# A nanobody interface with an LprI-like domain

The target is a lysozyme inhibitor LprI-like N-terminal domain-containing protein from Pseudomonadota.

Target sequence: MSPRFLLALTPLLFTTMAHAVDCANANDQGTMNQCAAEQYKAADKELNTLYQQITKRLKDNPDAKKLLVSAQRNWVAFRDAECEFSTSTVSGGSVYPLIYSLCNTNLTKARVETFKRYLTCEEGDMSCPVPEA

Starting nanobody, numbered sequentially along the chain: QVQLVESGGGLVQAGGSLRLSCAASGSISSALRNGWYRQAPGKQRELVAAIFIFRVLMYADSVKGRFTISRDNAKNTVYLQMNSLKPGDTAVYYCNLIKYKSGPFENYWGQGTQVTVSS

All structures and binding effects described here are predicted by computation, and none is measured.

## CDR2 and its neighbours

Round 1 tests F52->M/M58->F in the binder, where F52 rests against target L102 and M58 against target C23. Predicted binding is essentially unchanged, and the starting design remains the parent sequence. M52 still reaches L102, suggesting that a flexible hydrophobic chain can stand in for the ring, while F58 finds no lasting partner.

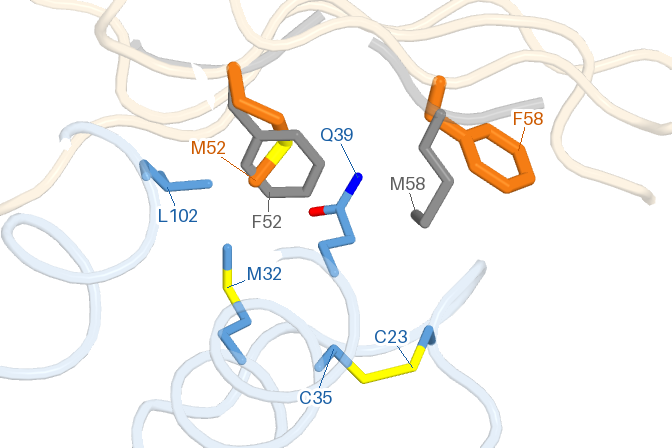
F52->M/M58->F near target C23 and L102, with old side chains in gray, new ones in orange and target residues in blue. In every panel, a dashed line is a polar contact in that particular model; the description keeps to bonds found in a majority of the models.

Round 2 makes R33->Y/F52->Y/F54->Y. R33 in CDR1 hydrogen bonds to target N27 and the A26 backbone, F52 touches L102, and F54 lies among target S86, T87, I99, L102, C103 and N106. Predicted affinity decreases sharply. No reliable complex emerges, so the loss cannot be traced to one replacement.

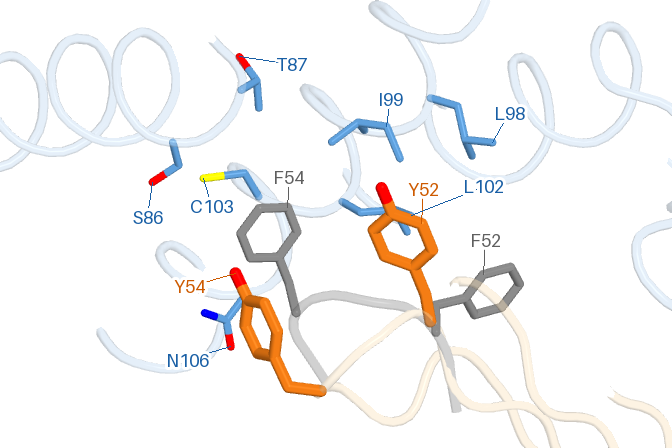
F54->Y/F52->Y overlaid on the parent's pose, near target S86, I99, L102 and N106.

In round 3, V56->H replaces a small side chain touching target L102, T105 and N106. The change is predicted to be strongly deleterious. The binding mode becomes uncertain; perhaps a bulky polar ring fits poorly against this helix.

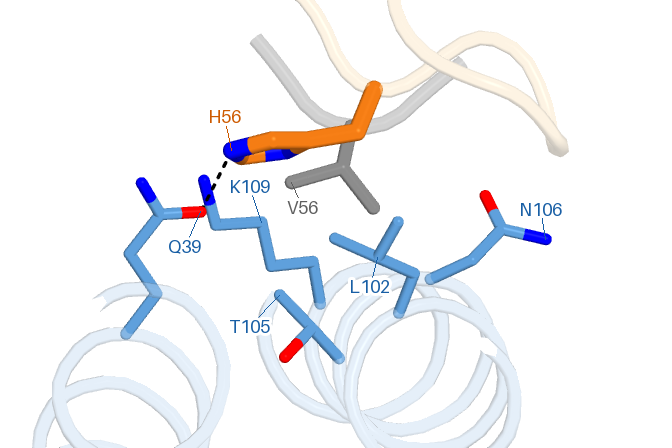
V56->H beside target L102, T105 and N106.

Round 4 moves to CDR3 with F105->K, replacing a ring that contacts target Q29 and M32. Predicted binding is reduced. K105 hydrogen bonds to Q29 but leaves M32, and binder I53 and M58 also lose contacts. One polar bond apparently does not repay the loss of a broad nonpolar surface.

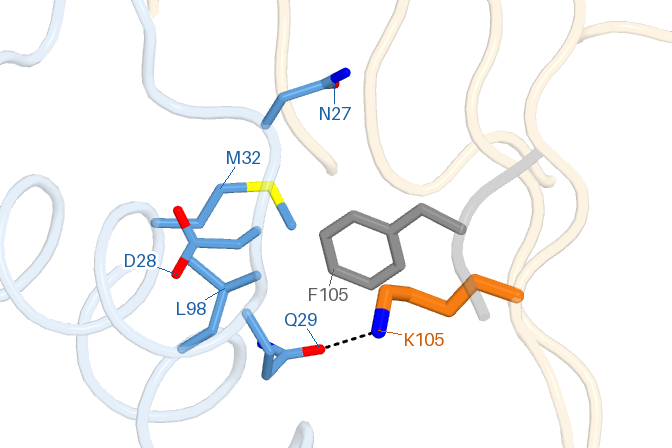
F105->K beside target Q29 and M32.

Round 5 combines V56->N/M58->F/I98->L. V56 meets target L102, T105 and N106, M58 meets C23, and I98 in CDR3 meets M32. Predicted affinity decreases. L98 keeps the M32 contact and F58 again has no steady partner. N56 hydrogen bonds to the L102 backbone but gives up T105 and N106, a possible cause that this combination does not isolate.

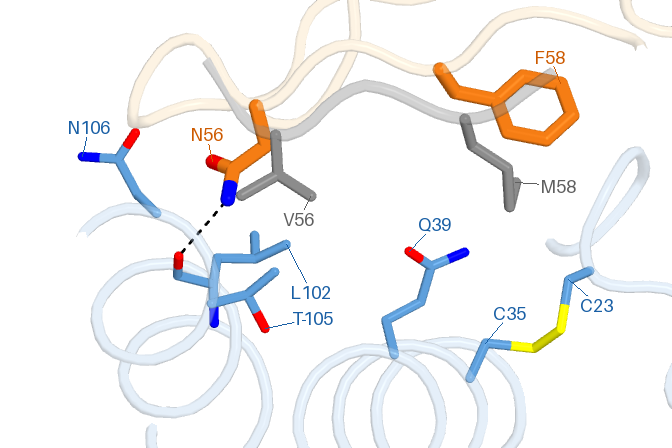
V56->N/M58->F near target C23, L102, T105 and N106.

## CDR1 and the aromatic contacts

Round 6 tries R33->Q/F52->V, shortening the residue bonded to target A26 and N27 and the one touching L102. Predicted binding is greatly reduced. The model offers no dependable pose, though shorter side chains might fail to reach these partners.

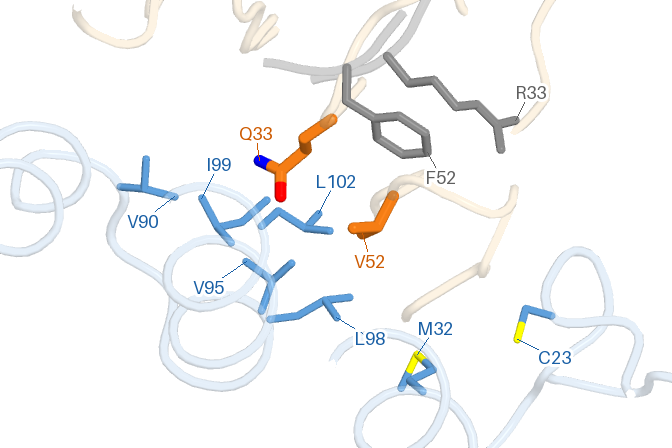
R33->Q/F52->V near target C23, M32 and L102.

In round 7, F52->K/Y100->K replaces the rings lying against target L102 and, from CDR3, V95. The pair is predicted to be strongly deleterious. No clear arrangement is found, plausibly because putting charges against these nonpolar residues costs hydration with little return.

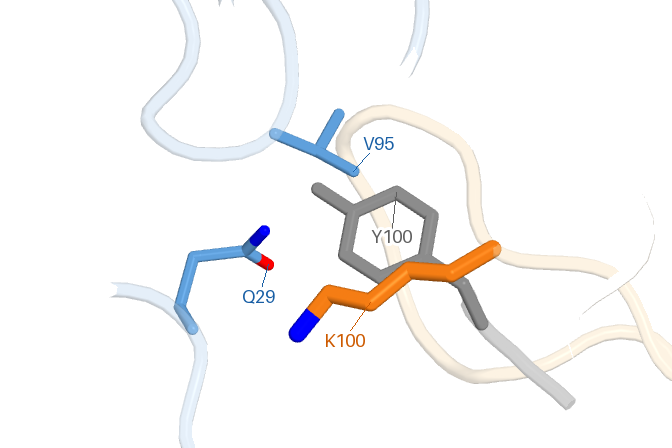
Y100->K near target Q29 and V95.

Round 8 tests R33->H/F52->Y/F54->Y, altering the bonds to target A26 and N27, the L102 contact and the ring site between S86 and N106. Predicted affinity falls steeply. Y52 reaches M32 as well as L102, and Y54 hydrogen bonds to S86, but H33 merely touches M32. Losing the arginine's bonds may outweigh the gains, although the tyrosines cannot be excluded as causes.

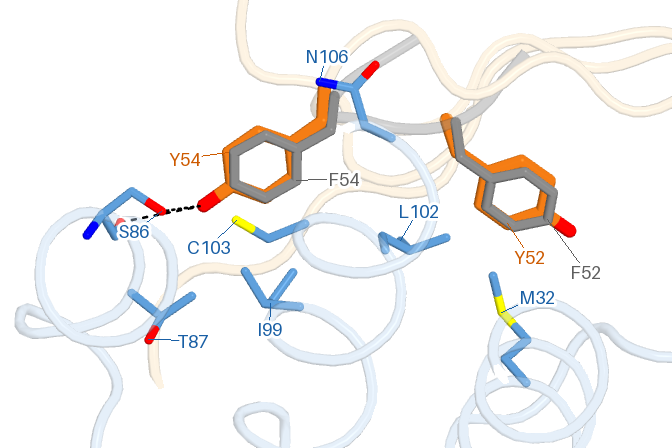
F54->Y/F52->Y near target M32, S86, L102 and N106.

Round 9 makes F52->W/F54->N/Y100->D, replacing the rings at target L102, the S86 to N106 site and V95. Predicted binding is severely reduced. With no trustworthy pose the cause stays open, but exchanging two rings for small polar groups probably sacrifices considerable hydrophobic contact.

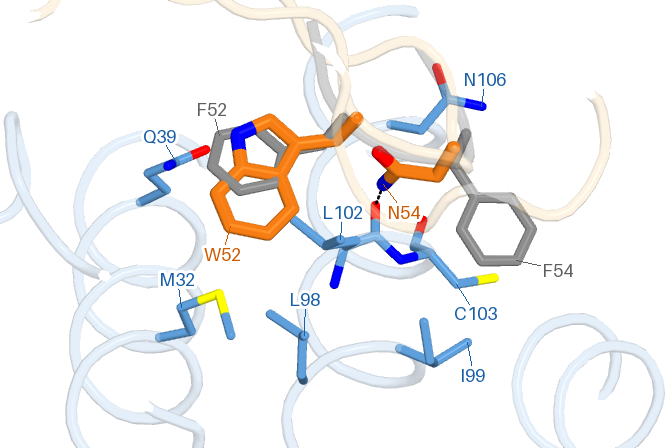
F54->N/F52->W near target M32, I99, L102 and N106.

In round 10, L32->I changes a CDR1 residue that leans on target L98. Predicted binding is improved, and this variant becomes the parent sequence. I32 keeps that contact, and binder F105 now reaches L98 too. Moving the side-chain branch may let the two loops fit more closely around this leucine.

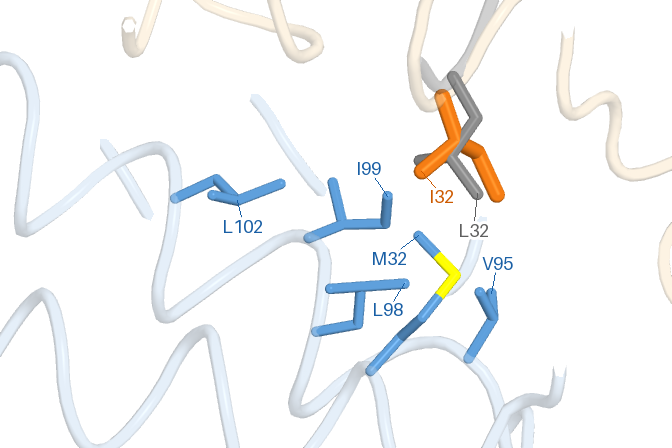
L32->I near target V95, L98 and I99.

Round 11 applies R33->W/N34->M/I53->L. In the new parent, R33 bonds to the target A26 backbone, N34 has no regular partner, and I53 touches target I99 and L102. Predicted affinity decreases greatly. The placement is unresolved, but the result fits a pattern: every variant lacking R33 fares badly, albeit always alongside other replacements.

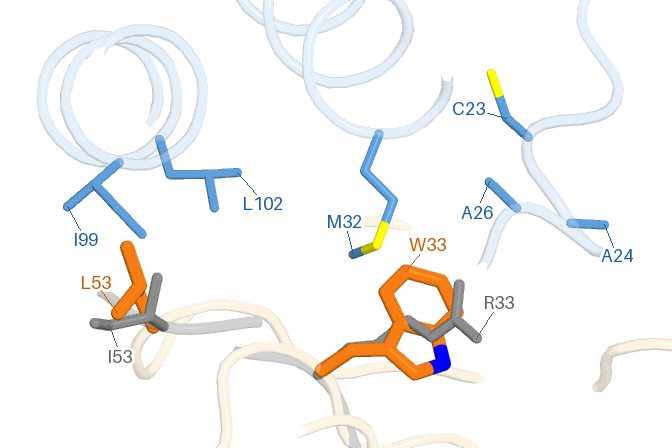
R33->W/I53->L overlaid on the parent's pose, near target A26, I99 and L102.

## The surface around target M32 and N27

Round 12 pairs F52->W/I98->K, at residues touching target L102 and M32 respectively. The pair is predicted to be beneficial and is carried forward. W52 spans target M32, L98 and L102, while K98 retains M32 and hydrogen bonds to N27 and the A26 backbone. R33 shifts to the C23 backbone, and F105 gains backbone bonds with N27. Either replacement could help: the larger ring covers more nonpolar surface, and lysine offers a hydrocarbon stem with a polar tip.

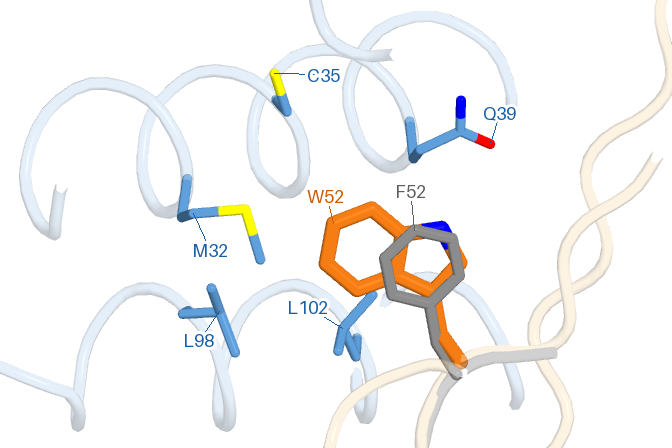
F52->W among target M32, C35, L98 and L102.

Round 13 tests F54->G/P104->Y. F54 now contacts target I99, L102, C103 and N106, whereas P104 in CDR3 only grazes N27. Predicted binding drops markedly. The complex is not modelled convincingly, and removal of the well-surrounded ring at 54 is the likelier explanation.

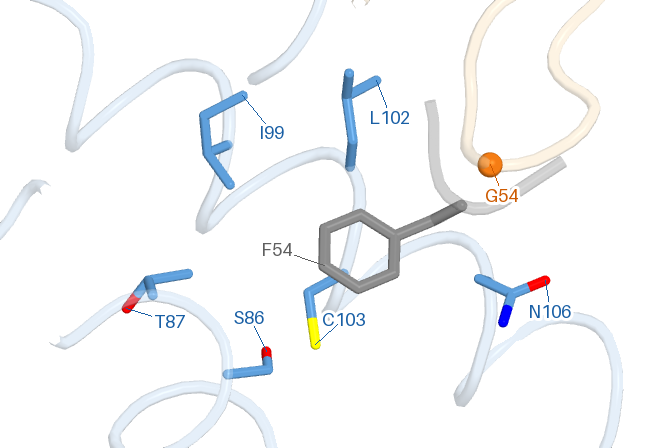
F54->G near target I99, L102, C103 and N106.

Round 14 makes W52->F/I53->L/K98->L. W52 covers target M32, L98 and L102, I53 touches I99 and L102, and K98 bonds to A26 and N27 while touching M32. Predicted affinity decreases. F52 loses target L98, L53 keeps only I99, and the leucine at 98 cannot form the lysine's hydrogen bonds. Binder F105 and N107 also lose their bonds to N27, so a weakened polar network probably contributes.

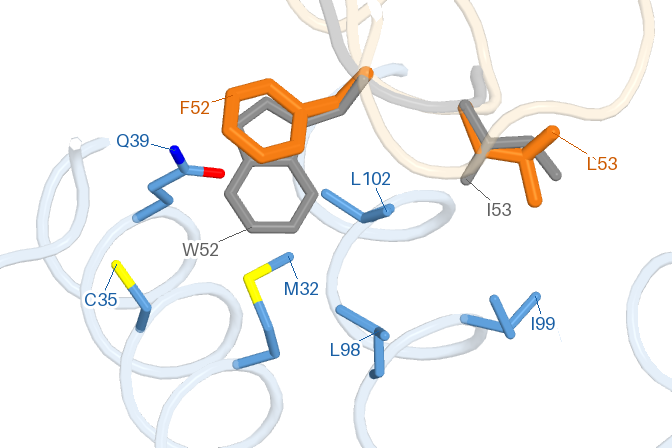
W52->F/I53->L near target M32, L98, I99 and L102.

## Position 54 and the surrounding loops

Round 15 combines I53->L/F54->Y/P104->F. I53 contacts target I99 and L102, F54 those two plus C103 and N106, and P104 lightly brushes N27. Predicted binding is improved, and all three enter the parent sequence. Y54 hydrogen bonds to S86 while staying against L102, C103 and N106; L53 touches I99, and F104 has no stable contact. The added hydroxyl is a plausible but unisolated cause. Its presence in rounds 2 and 8 shows how a combination's outcome can mislead about one member.

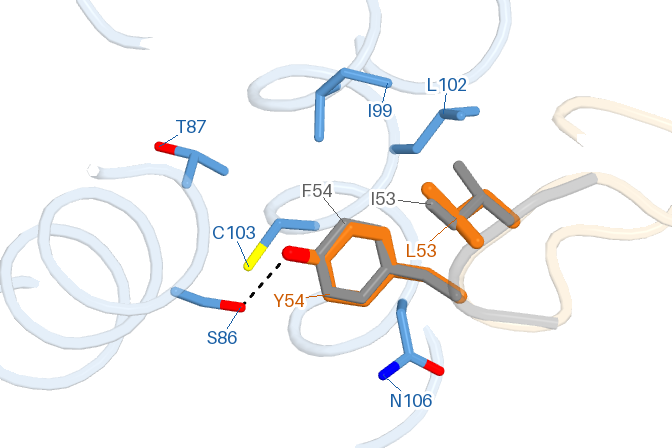
F54->Y/I53->L near target S86, I99, L102 and N106.

In round 16, Y54->I alone replaces the ring that bonds to target S86 and touches L102, C103 and N106. This is predicted to be highly deleterious. I54 makes no persistent contact, suggesting that hydrophobicity is insufficient here without an aromatic ring's reach and shape.

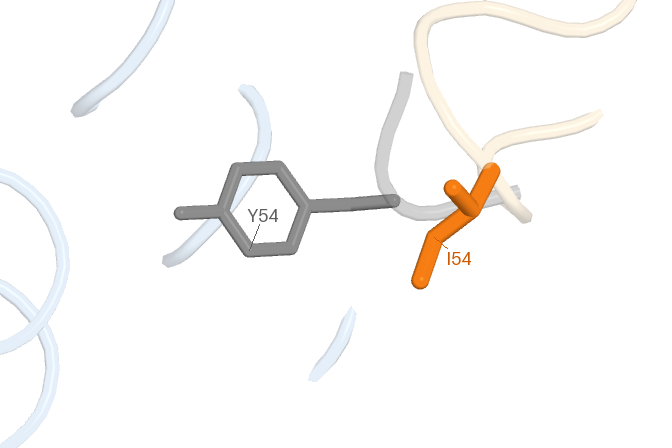
Y54->I with the old binder overlaid on the new pose, and no target residue close enough to draw.

Round 17 tries V56->T/Y100->P/F105->W. V56 touches target Q39, L102 and T105, and Y100 bonds to Q29 and touches V95. F105 lies along target N27, D28, Q29, M32 and L98, with a backbone bond to N27. Predicted affinity decreases substantially. W105 keeps the same neighbours but lacks that bond, T56 loses L102, and P100 disengages. Proline may also distort CDR3, though the three effects cannot be separated.

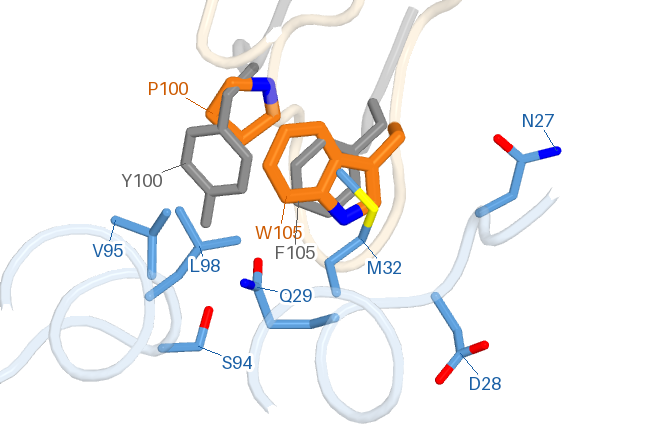
F105->W/Y100->P near target Q29, M32, V95 and L98.

Round 18 tests W52->F/Y54->F/K99->R. W52 covers target M32, C35, L98 and L102, Y54 bonds to S86 from its site beside L102, C103 and N106, and K99 has no steady partner. Predicted binding is reduced, so the parent stays. F52 touches only Q39 and L102, F54 lacks the S86 bond, and R99 remains unengaged. Binder I32, R33 and Y37 lose contacts too. The two smaller rings probably explain more than the arginine does.

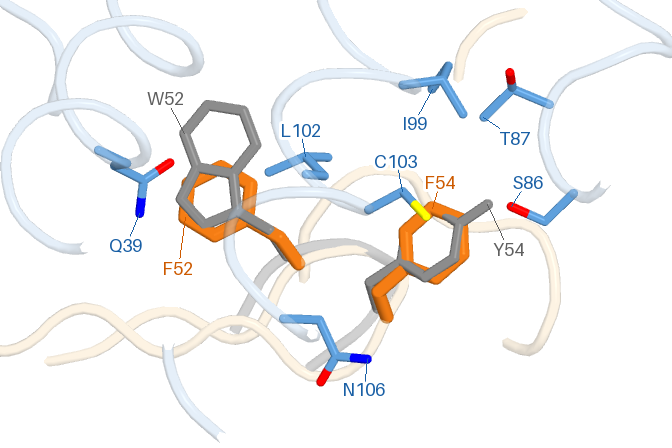
Y54->F/W52->F near target Q39, S86, L102 and N106.

## What the target wants

The best design comes from round 15 and carries L32->I/F52->W/I53->L/F54->Y/I98->K/P104->F. Its interface is confidently modelled, and its predicted binding is greatly improved over the start.

Final sequence: QVQLVESGGGLVQAGGSLRLSCAASGSISSAIRNGWYRQAPGKQRELVAAIWLYRVLMYADSVKGRFTISRDNAKNTVYLQMNSLKPGDTAVYYCNLKKYKSGFFENYWGQGTQVTVSS

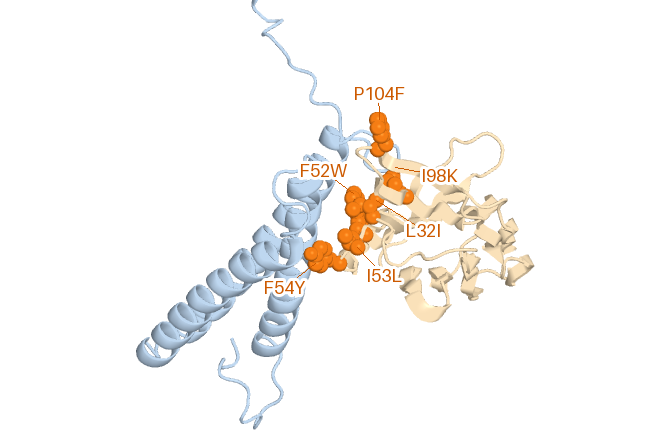
The final complex, with the target in pale blue, the binder in pale orange and side chains differing from the start as orange spheres.

The predictions favor hydrophobic coverage of target M32 and the helix face bearing L98, I99 and L102. Binder position 52 does best with a large ring, tryptophan, and position 54 with an aromatic residue, preferably tyrosine, whose hydroxyl reaches target S86. Around them, the favored choices are aliphatic: isoleucine at 32, leucine or isoleucine at 53, and compact valine at 56. In CDR3, Y100 and F105 supply rings against target V95, Q29 and M32.

The target loop from C23 to N27 instead favors hydrogen-bond donors that reach its backbone and N27. Binder R33 and K98 provide these, supported by N107 and framework Y37.

The predictions argue against histidine at 56, lysine at 105 and loss of the ring at 54. Less directly, because the evidence comes from combined replacements, they also discourage replacing R33 or Y100 and putting a small or charged side chain at 52.